Changing a nanobody against a winged helix-turn-helix regulator

The target is a winged helix-turn-helix transcriptional regulator from Shimia.

Target sequence, possibly one domain of the protein: MEKTSSFTISRDEYDLKCATRQTFEILSDKWVPGLIYLLSRGSHRPGELLRRLDGLSKKMLTQTLRNLEQWGVVHRQVFDVIPPHVEYSLTPLGQTFVEPIALLHGWAQSHKTEVGEVFALQQAARRAKAAETTKG

Starting nanobody, numbered sequentially like the target: EVQLVESGGGLVQPGGSLRLSCTASGMSDEIVQMGWYRQAPGNQRELAATIQANGNTIYADSVKGRFTISRDKNTVYLQMNSLKPEDTAVYYCHLLLESPGGGLSFYWGQGTQVTVSS

The predicted pose of the binder on its target:
Amino acid sequence: MEKTSSFTISRDEYDLKCATRQTFEILSDKWVPGLIYLLSRGSHRPGELLRRLDGLSKKMLTQTLRNLEQWGVVHRQVFDVIPPHVEYSLTPLGQTFVEPIALLHGWAQSHKTEVGEVFALQQAARRAKAAETTKG
Amino acid sequence: EVQLVESGGGLVQPGGSLRLSCTASGMSDEIVQMGWYRQAPGNQRELAATIQANGNTIYADSVKGRFTISRDKNTVYLQMNSLKPEDTAVYYCHLLLESPGGGLSFYWGQGTQVTVSS
């Protein structure tokens, strides 16, 4: 039931302080959409998140969760039990990211072939550039 | 076909209570979240409360302590106590489903009006 607005972005409206740009800074880490997806199901221990996100290192997870906590997107709770453990959950602000991420996921799935082709071309270009550099 | 049927809205005086309910049907996918967002006139839709598959709850600061969300299978309830004029809004049931392939689908109900006025 949201009204349709005209798409107009002036140069002044898209600067470092605009809410849209700041939101993309929060979402710019490639692991953030996956983390929000997993946390939409409930709170998680860090080890559970590591097992669910292929290619995610413990170091990368720790830094990403710290940033999300600093941005107020996730809440970190320490449980004083034996053995002690930490769990992460979405804050009220973090919960509001679930819908836009689901919409982006839907768009990506509907354009899966085109997105895959663009990604494959970028990977090929990176390999060619890396091979050129090592010849020196 | 996924359907959300909301009920329980109405007119109430400040300090009063209402209980909203929403029943989801027609889905074969796993329910990840059910809950309520609200939209006051001239404002954007905002979170009120949601309950996650593991039973965890998330409340907006503005309703914490006054609203209680609960779920029984495919039905979510929102008990709203100590209602204030600023709680006046259309309350939309939300449903988050996960398909076996890992896709997420976010659904909205048609909305039910809650009006808090003397």
């Amino acid at each position: 039931m949201e009204k349709t607005s005209s798409f107009t972005i002036s140069r002044d409206e898209y600067d470092l302080k605009c809410a849209t740009r700041q939101t993309f800074e929060i979402l710019s880490d490639k692991w953030v959409p996956g983390l929000i997806y997993l946390l939409s199901r409930g709170s998680h221990r860090p080890g559970e998140l590591l097992r669910r996100l292929d290619g995610l290192s413990k170091k990368m997870l720790t830094q990403t969760l710290r940033n999300l906590e600093q941005w107020g997107v996730v809440h970190r709770q320490v449980f004083d039990v034996i053995p002690p453990h930490v769990e992460y959950s979405l804050t009220p602000l973090g919960q509001t990211f679930v819908e836009p991420i689901a919409l982006l996921h839907g768009w990506a799935q509907s354009h899966k072939t085109e997105v895959g082709e663009v990604f494959a071309l970028q990977q090929a270009a990176r390999r060619a550039k890396a091979a050129e550099t090592t010849k020196g | 076909e996924v359907q959300l049927v909301e009920s329980g809205g109405g007119l109430v005086q400040p300090g009063g209570s209402l209980r909203l309910s929403c029943t989801a049907s027609g889905m074969s996918d796993e329910i990840v979240q059910m809950g309520w967002y609200r939209q006051a006139p001239g404002n954007q839709r905002e979170l009120a409360a949601t309950i996650q598959a593991n039973g965890n709850t998330i409340y907006a600061d503005s309703v914490k302590g006054r609203f209680t969300i609960s779920r029984d299978k495919n039905t979510v309830y929102l008990q709203m106590n100590s209602l204030k004029p600023e709680d006046t809004a259309v309350y939309y049931c939300h449903l988050l489903l996960e398909s076996p392939g890992g896709g997420l689908s976010f659904y909205w109900g048609q909305g039910t009006q809650v009006t808090v006025s003397s």

All structures and outcomes here are computed predictions, and none has been tested by experiment.

The first mutant has serine in place of the binder's Val32, and its predicted effect is to weaken binding. In the parent, the best design so far, this CDR1 valine rests against the target's Arg41. The mutant has no reliable modelled pose, so the serine's contacts are unknown. A small polar side chain may give up useful packing against the arginine, with nothing in this parent to compensate.

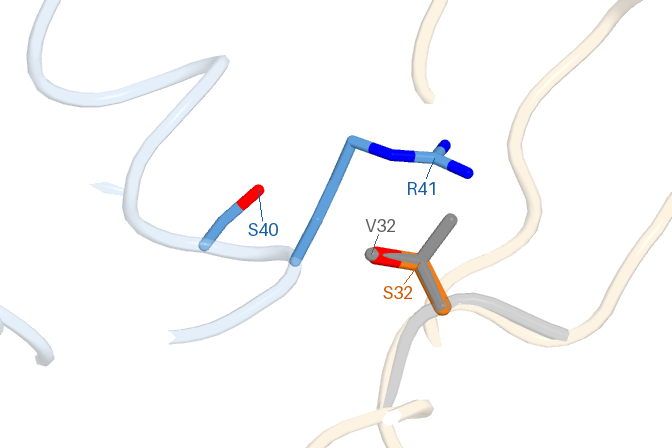
Serine (orange) in place of binder Val32 (gray), laid onto the parent's pose, with target Ser40 and Arg41 (blue). Each close-up shows one of several predicted models, with close polar atoms joined by dashes; some don't hold up in repeat predictions, and the text doesn't count them.

With tyrosine in place of the binder's Ile58, predicted binding is greatly diminished. Ile58 belongs to CDR2 and lies against the target's Pro92 and Gln95, near the start of a helix. The tyrosine mutant cannot be placed on the target with confidence. A reasonable inference is that a broad, rigid ring fits poorly where a compact hydrocarbon side chain sits comfortably.

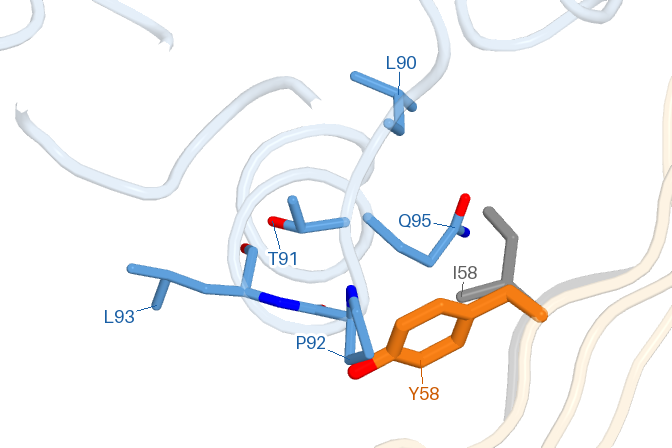
Tyrosine in place of binder Ile58, laid onto the parent's pose, with target Leu90, Thr91, Pro92, Leu93 and Gln95.

With valine in place of Ile58 and methionine in place of Leu104, the binder is expected to hold the target about as well as the parent does. The shorter valine still touches the target's Pro92 but no longer reaches Gln95. In CDR3, the methionine keeps the leucine's contact with the target's Tyr37 and adds one with Ala102. Elsewhere, the binder's Gln52 loses its hydrogen bond to the backbone of target Ser40. Both changes preserve hydrophobic character, and either each is harmless or their effects cancel. Neither is kept.

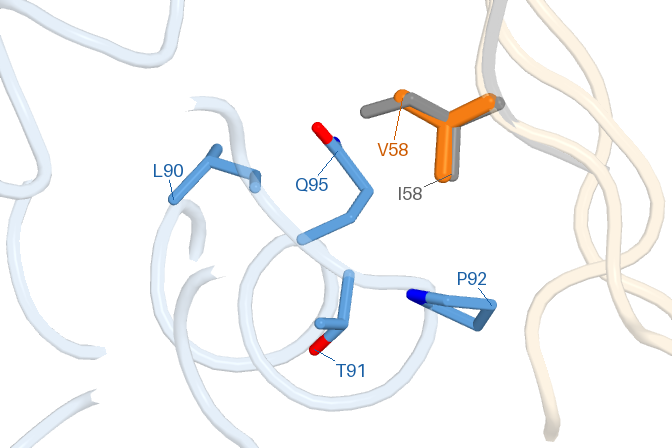
Valine in place of binder Ile58, with target Leu90, Thr91, Pro92 and Gln95.

For valine in place of the binder's Tyr59, computed binding is essentially unaltered. This CDR2 residue only grazes the target's Pro92, whether it is tyrosine or valine. Although it is next to Ile58 in the sequence, its side chain seems to contribute little to the interface. The parent keeps its tyrosine.

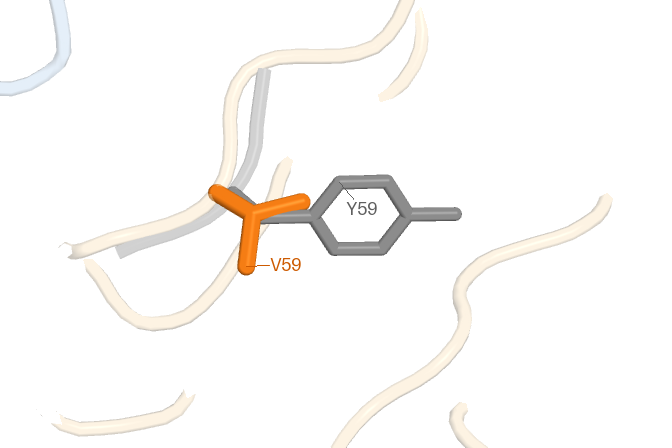
Valine in place of binder Tyr59, with no target residue near enough to be drawn.

Proline in place of the binder's Gly103 leaves predicted binding about where it is. The CDR3 glycine hardly meets the target's His105, whereas the proline ring settles against it. Proline also restricts the backbone, which the loop appears to tolerate. An added contact need not bring an advantage, and the change is not carried forward.

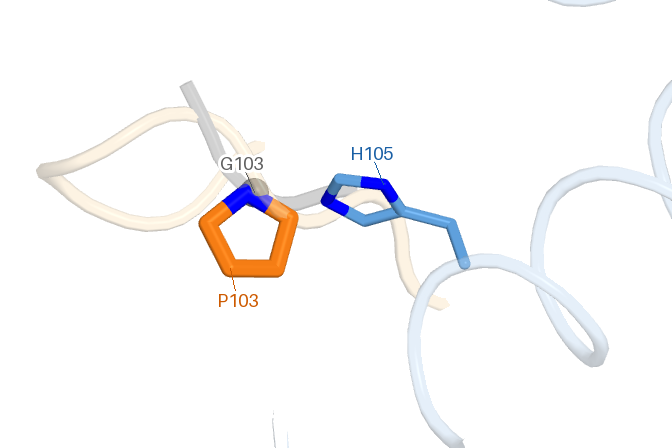
Proline in place of binder Gly103, with target His105.

In the mutant with asparagine in place of Ile58, modelled binding is sharply reduced. The parent's isoleucine covers the target's Pro92 and Gln95, but with asparagine no dependable pose emerges. Asparagine is close to isoleucine in size, so bulk is an unlikely explanation. More probably, its polar amide is a poor partner for the nonpolar proline ring.

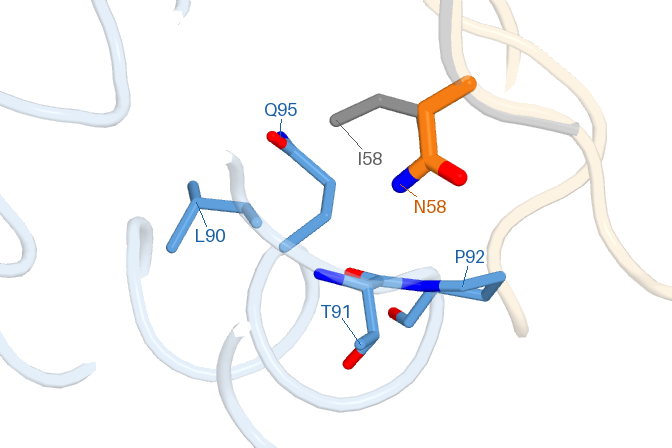
Asparagine in place of binder Ile58, laid onto the parent's pose, with target Leu90, Thr91, Pro92 and Gln95.

With arginine in place of Gly103, the binder is predicted to bind much as before. The arginine leans on the target's His105, which the glycine only brushes. Glycine, proline and arginine differ widely in size, flexibility and charge, yet fare alike here, suggesting a permissive position at the edge of the interface. The parent retains glycine.

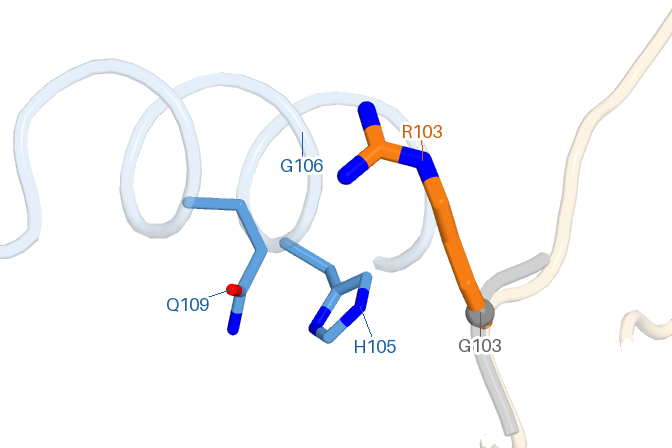
Arginine in place of binder Gly103, with target His105, Gly106 and Gln109.

Computed binding is far weaker for phenylalanine in place of Ile58. The isoleucine's packing against target Pro92 and Gln95 again gives way to an uncertain pose. Phenylalanine is tyrosine without the hydroxyl, so that group cannot be the whole trouble with tyrosine. The site seems to need a suitable shape as well as a hydrophobic surface.

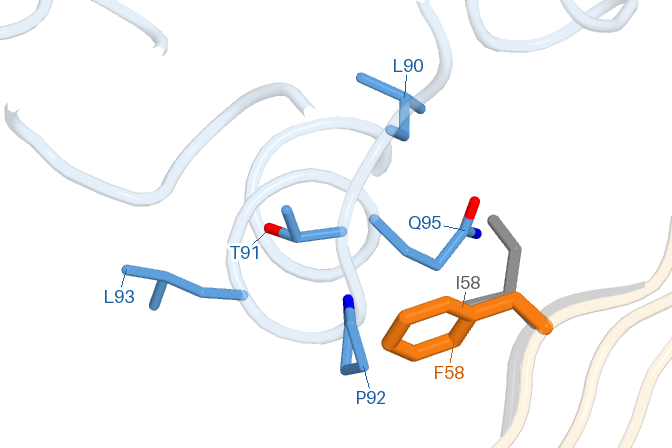
Phenylalanine in place of binder Ile58, laid onto the parent's pose, with target Leu90, Thr91, Pro92, Leu93 and Gln95.

Aspartate in place of Glu30, together with tyrosine in place of Ile58, is predicted to weaken binding greatly. In the parent, Glu30 of CDR1 forms a salt bridge with the target's Arg41, while Ile58 contacts Pro92 and Gln95. Aspartate keeps the charge on a shorter arm, but the mutant's pose is too uncertain to show whether the bridge survives. The tyrosine produces a large loss on its own, so we learn only that aspartate does not rescue it.

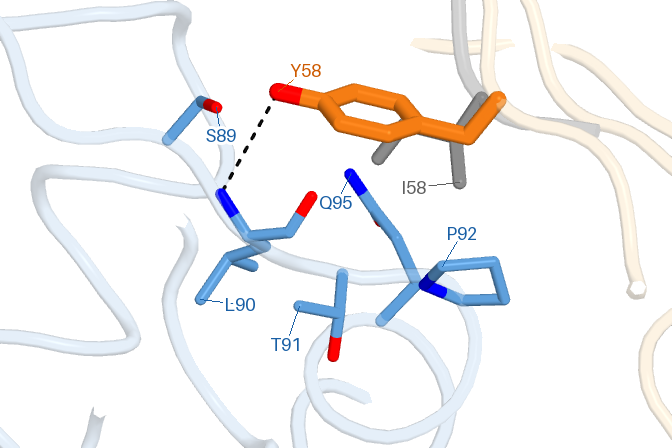
Tyrosine in place of binder Ile58 in the double mutant, with target Ser89, Leu90, Thr91, Pro92 and Gln95.

With isoleucine in place of Asn54 and tyrosine in place of Leu104, expected binding is diminished. The parent's Asn54, in CDR2, lightly touches the target's Arg41, Gly42 and Ser43, and its Leu104 lies against the target's Tyr37. No trustworthy pose is found for the mutant. Isoleucine branches close to the backbone and might strain the CDR2 turn, or tyrosine might crowd the space that leucine fills. The two possibilities cannot be separated here.

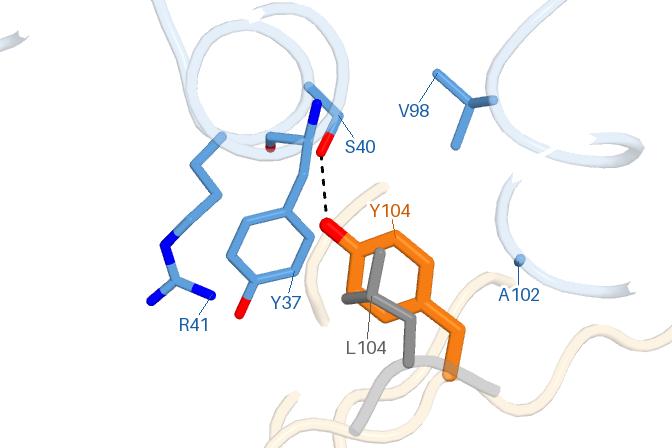
Tyrosine in place of binder Leu104, laid onto the parent's pose, with target Tyr37, Ser40, Arg41, Val98 and Ala102.

With serine in place of Val32 and phenylalanine in place of Gly102, the binder is predicted to bind better, and this mutant becomes the parent. The CDR3 glycine scarcely reaches the target's Tyr37 and His105, but the phenylalanine nestles among Gly34, Tyr37, Leu38 and Leu53, a largely nonpolar patch well suited to a ring. The serine exchanges valine's packing on target Arg41 for hydrogen bonds to the backbone and side chain of Ser40. In CDR2, Ala53 and Asn54 gain backbone-to-backbone hydrogen bonds with target Arg41, and Asn54 now presses on Gly42. The binder's Glu98 loses its hydrogen bond to target Tyr37.

Since the serine alone is unfavorable, adding phenylalanine is what turns the result around, perhaps by anchoring the binder so that the serine can find its partner. Whether the serine is then any better than valine remains untested.

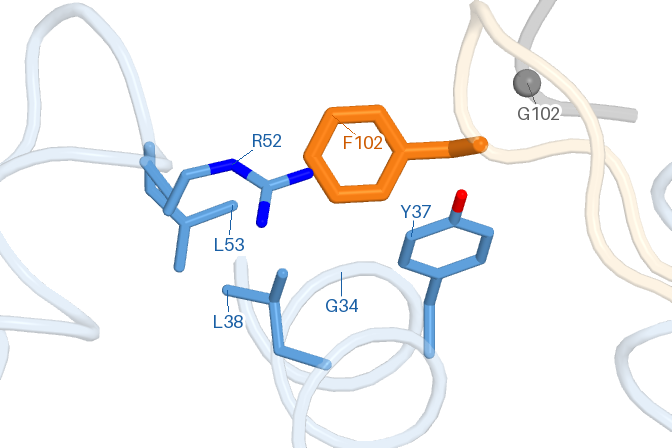
Phenylalanine in place of binder Gly102, with target Gly34, Tyr37, Leu38, Arg52 and Leu53.

For tyrosine in place of Glu98 and leucine in place of Gly101, both in CDR3, computed binding is much weaker. The parent's Glu98 lies against the target's Tyr37 and Arg41 and forms a salt bridge with the arginine. The tyrosine keeps only the contact with Tyr37. Gly101 just skims target His105, and the leucine finds no lasting partner. The binder also loses the hydrogen bonds from Ser32 to target Ser40 and from the backbone of Ser99 to target Tyr37. Removing the charge opposite Arg41 is a likely cause, though replacing a flexible glycine could also distort the loop. The parent stands.

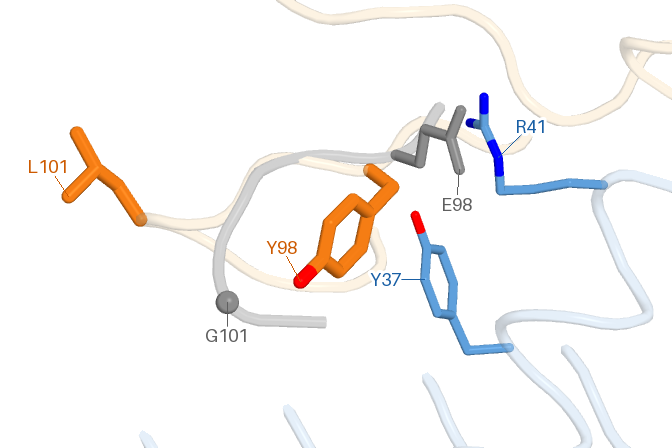
Tyrosine in place of binder Glu98 and leucine in place of Gly101, with target Tyr37 and Arg41.

The predicted effect of leucine in place of Asn54 is to strengthen binding. Like the asparagine, the leucine makes a backbone hydrogen bond with target Arg41 and touches Gly42, but it also packs against the arginine. The binder's Asn56 gains contact with Gly42 as well. Arginine has a hydrocarbon stem beneath its charged tip, which probably makes a good surface for leucine. Unlike the isoleucine tried here earlier, leucine branches away from the backbone, although that mutant differs in other ways too. This single change is carried into the new parent.

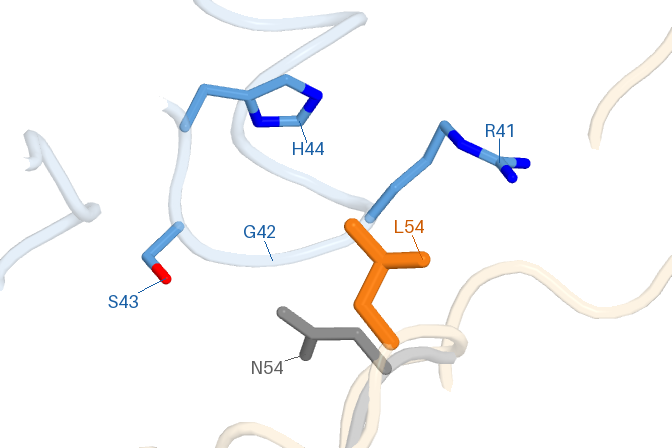
Leucine in place of binder Asn54, with target Arg41, Gly42, Ser43 and His44.

With leucine in place of Ile58 and proline in place of Phe106, modelled binding is enhanced, and both changes pass into the parent. The leucine keeps the contacts with target Pro92 and Gln95 and extends to Thr91, consistent with a site that prefers aliphatic side chains. In CDR3, the proline gives up phenylalanine's packing on target Val98 and Glu99 and only brushes Ala102. The binder's Ala53 now packs against target Arg41, but its Leu47 leaves Pro92, and hydrogen bonds are lost from its Ser32 to the side chain of Ser40 and from its Gln52 to the backbone of Leu39. With so many losses, the contacts do not fully explain the gain. Leucine may fit better, or proline may steady CDR3, and neither is tested alone.

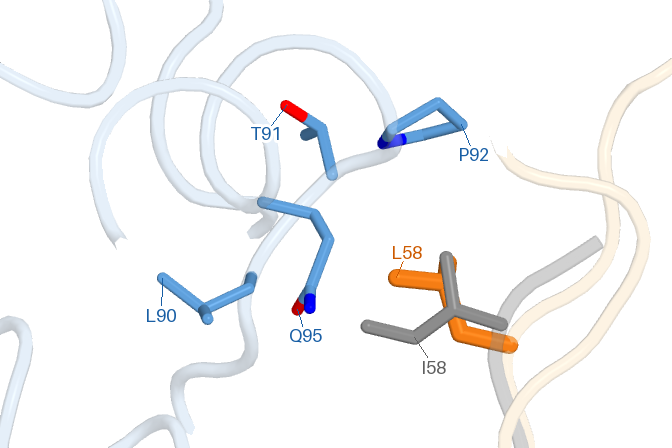
Leucine in place of binder Ile58, with target Leu90, Thr91, Pro92 and Gln95.

With valine in place of Leu54 and serine in place of Pro106, the binder is expected to bind far worse, so the parent is retained. Its Leu54 packs on target Arg41 and Gly42 and hydrogen bonds to the arginine's backbone, while Pro106 has only a glancing contact with target Ala102. The mutant yields no convincing pose. Valine is shorter than leucine and, like isoleucine, branches next to the backbone, which may suit this turn poorly. Serine could also loosen a loop that proline holds in shape, so either change may be responsible.

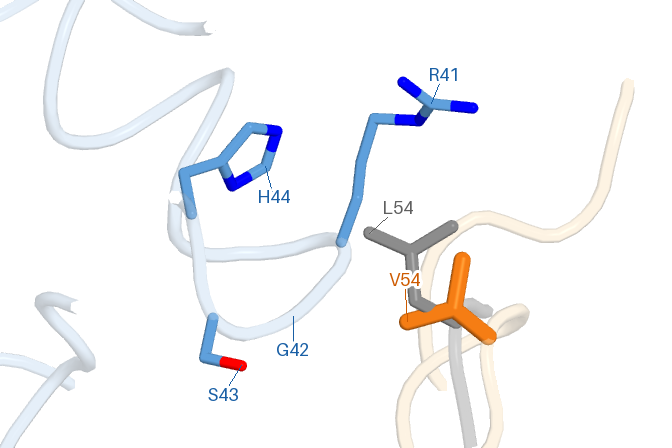
Valine in place of binder Leu54, laid onto the parent's pose, with target Arg41, Gly42, Ser43 and His44.

The best design overall therefore carries Ser32, Leu54, Leu58, Phe102 and Pro106. It is predicted to bind far better than the starting nanobody, with a confidently modelled interface.

Final sequence: EVQLVESGGGLVQPGGSLRLSCTASGMSDEISQMGWYRQAPGNQRELAATIQALGNTLYADSVKGRFTISRDKNTVYLQMNSLKPEDTAVYYCHLLLESPGFGLSPYWGQGTQVTVSS

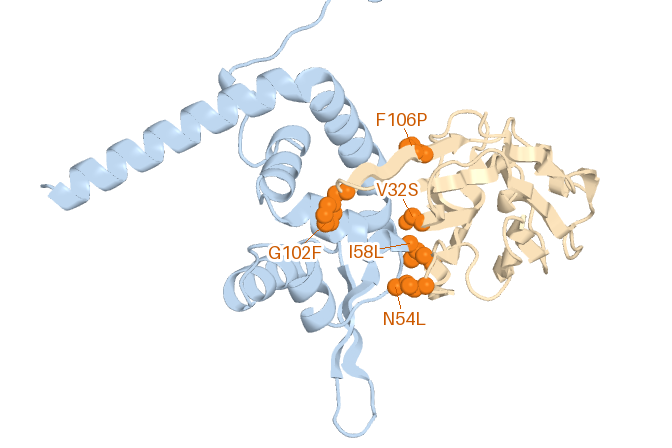
The final complex, with the target pale blue, the binder pale orange and the side chains that differ from the start as orange spheres.

The predictions favor a binder that grips the target from Tyr37 to Ser43. They favor phenylalanine at binder position 102 for the patch around target Tyr37 and Leu38, with leucine or methionine at 104 beside it. Around target Arg41, they favor glutamate at 98 for the charge, leucine at 54 for packing, and backbone hydrogen bonds from 53 and 54. The binder's Ser32, Gln33 and Asn56 supply hydrogen bonds to target Ser40, Gln95 and Ser43, though serine at 32 fares well only in designs that also have Phe102. Against target Pro92 and Gln95, position 58 should be compact and aliphatic, with leucine in the best design.

The predictions most clearly disfavor an aromatic ring or asparagine at binder position 58. On weaker evidence from paired changes, they also argue against valine or isoleucine at 54, tyrosine at 98 or 104, leucine at 101 and serine at 106. Positions 59 and 103 accept the changes tried but show no predicted gain from them.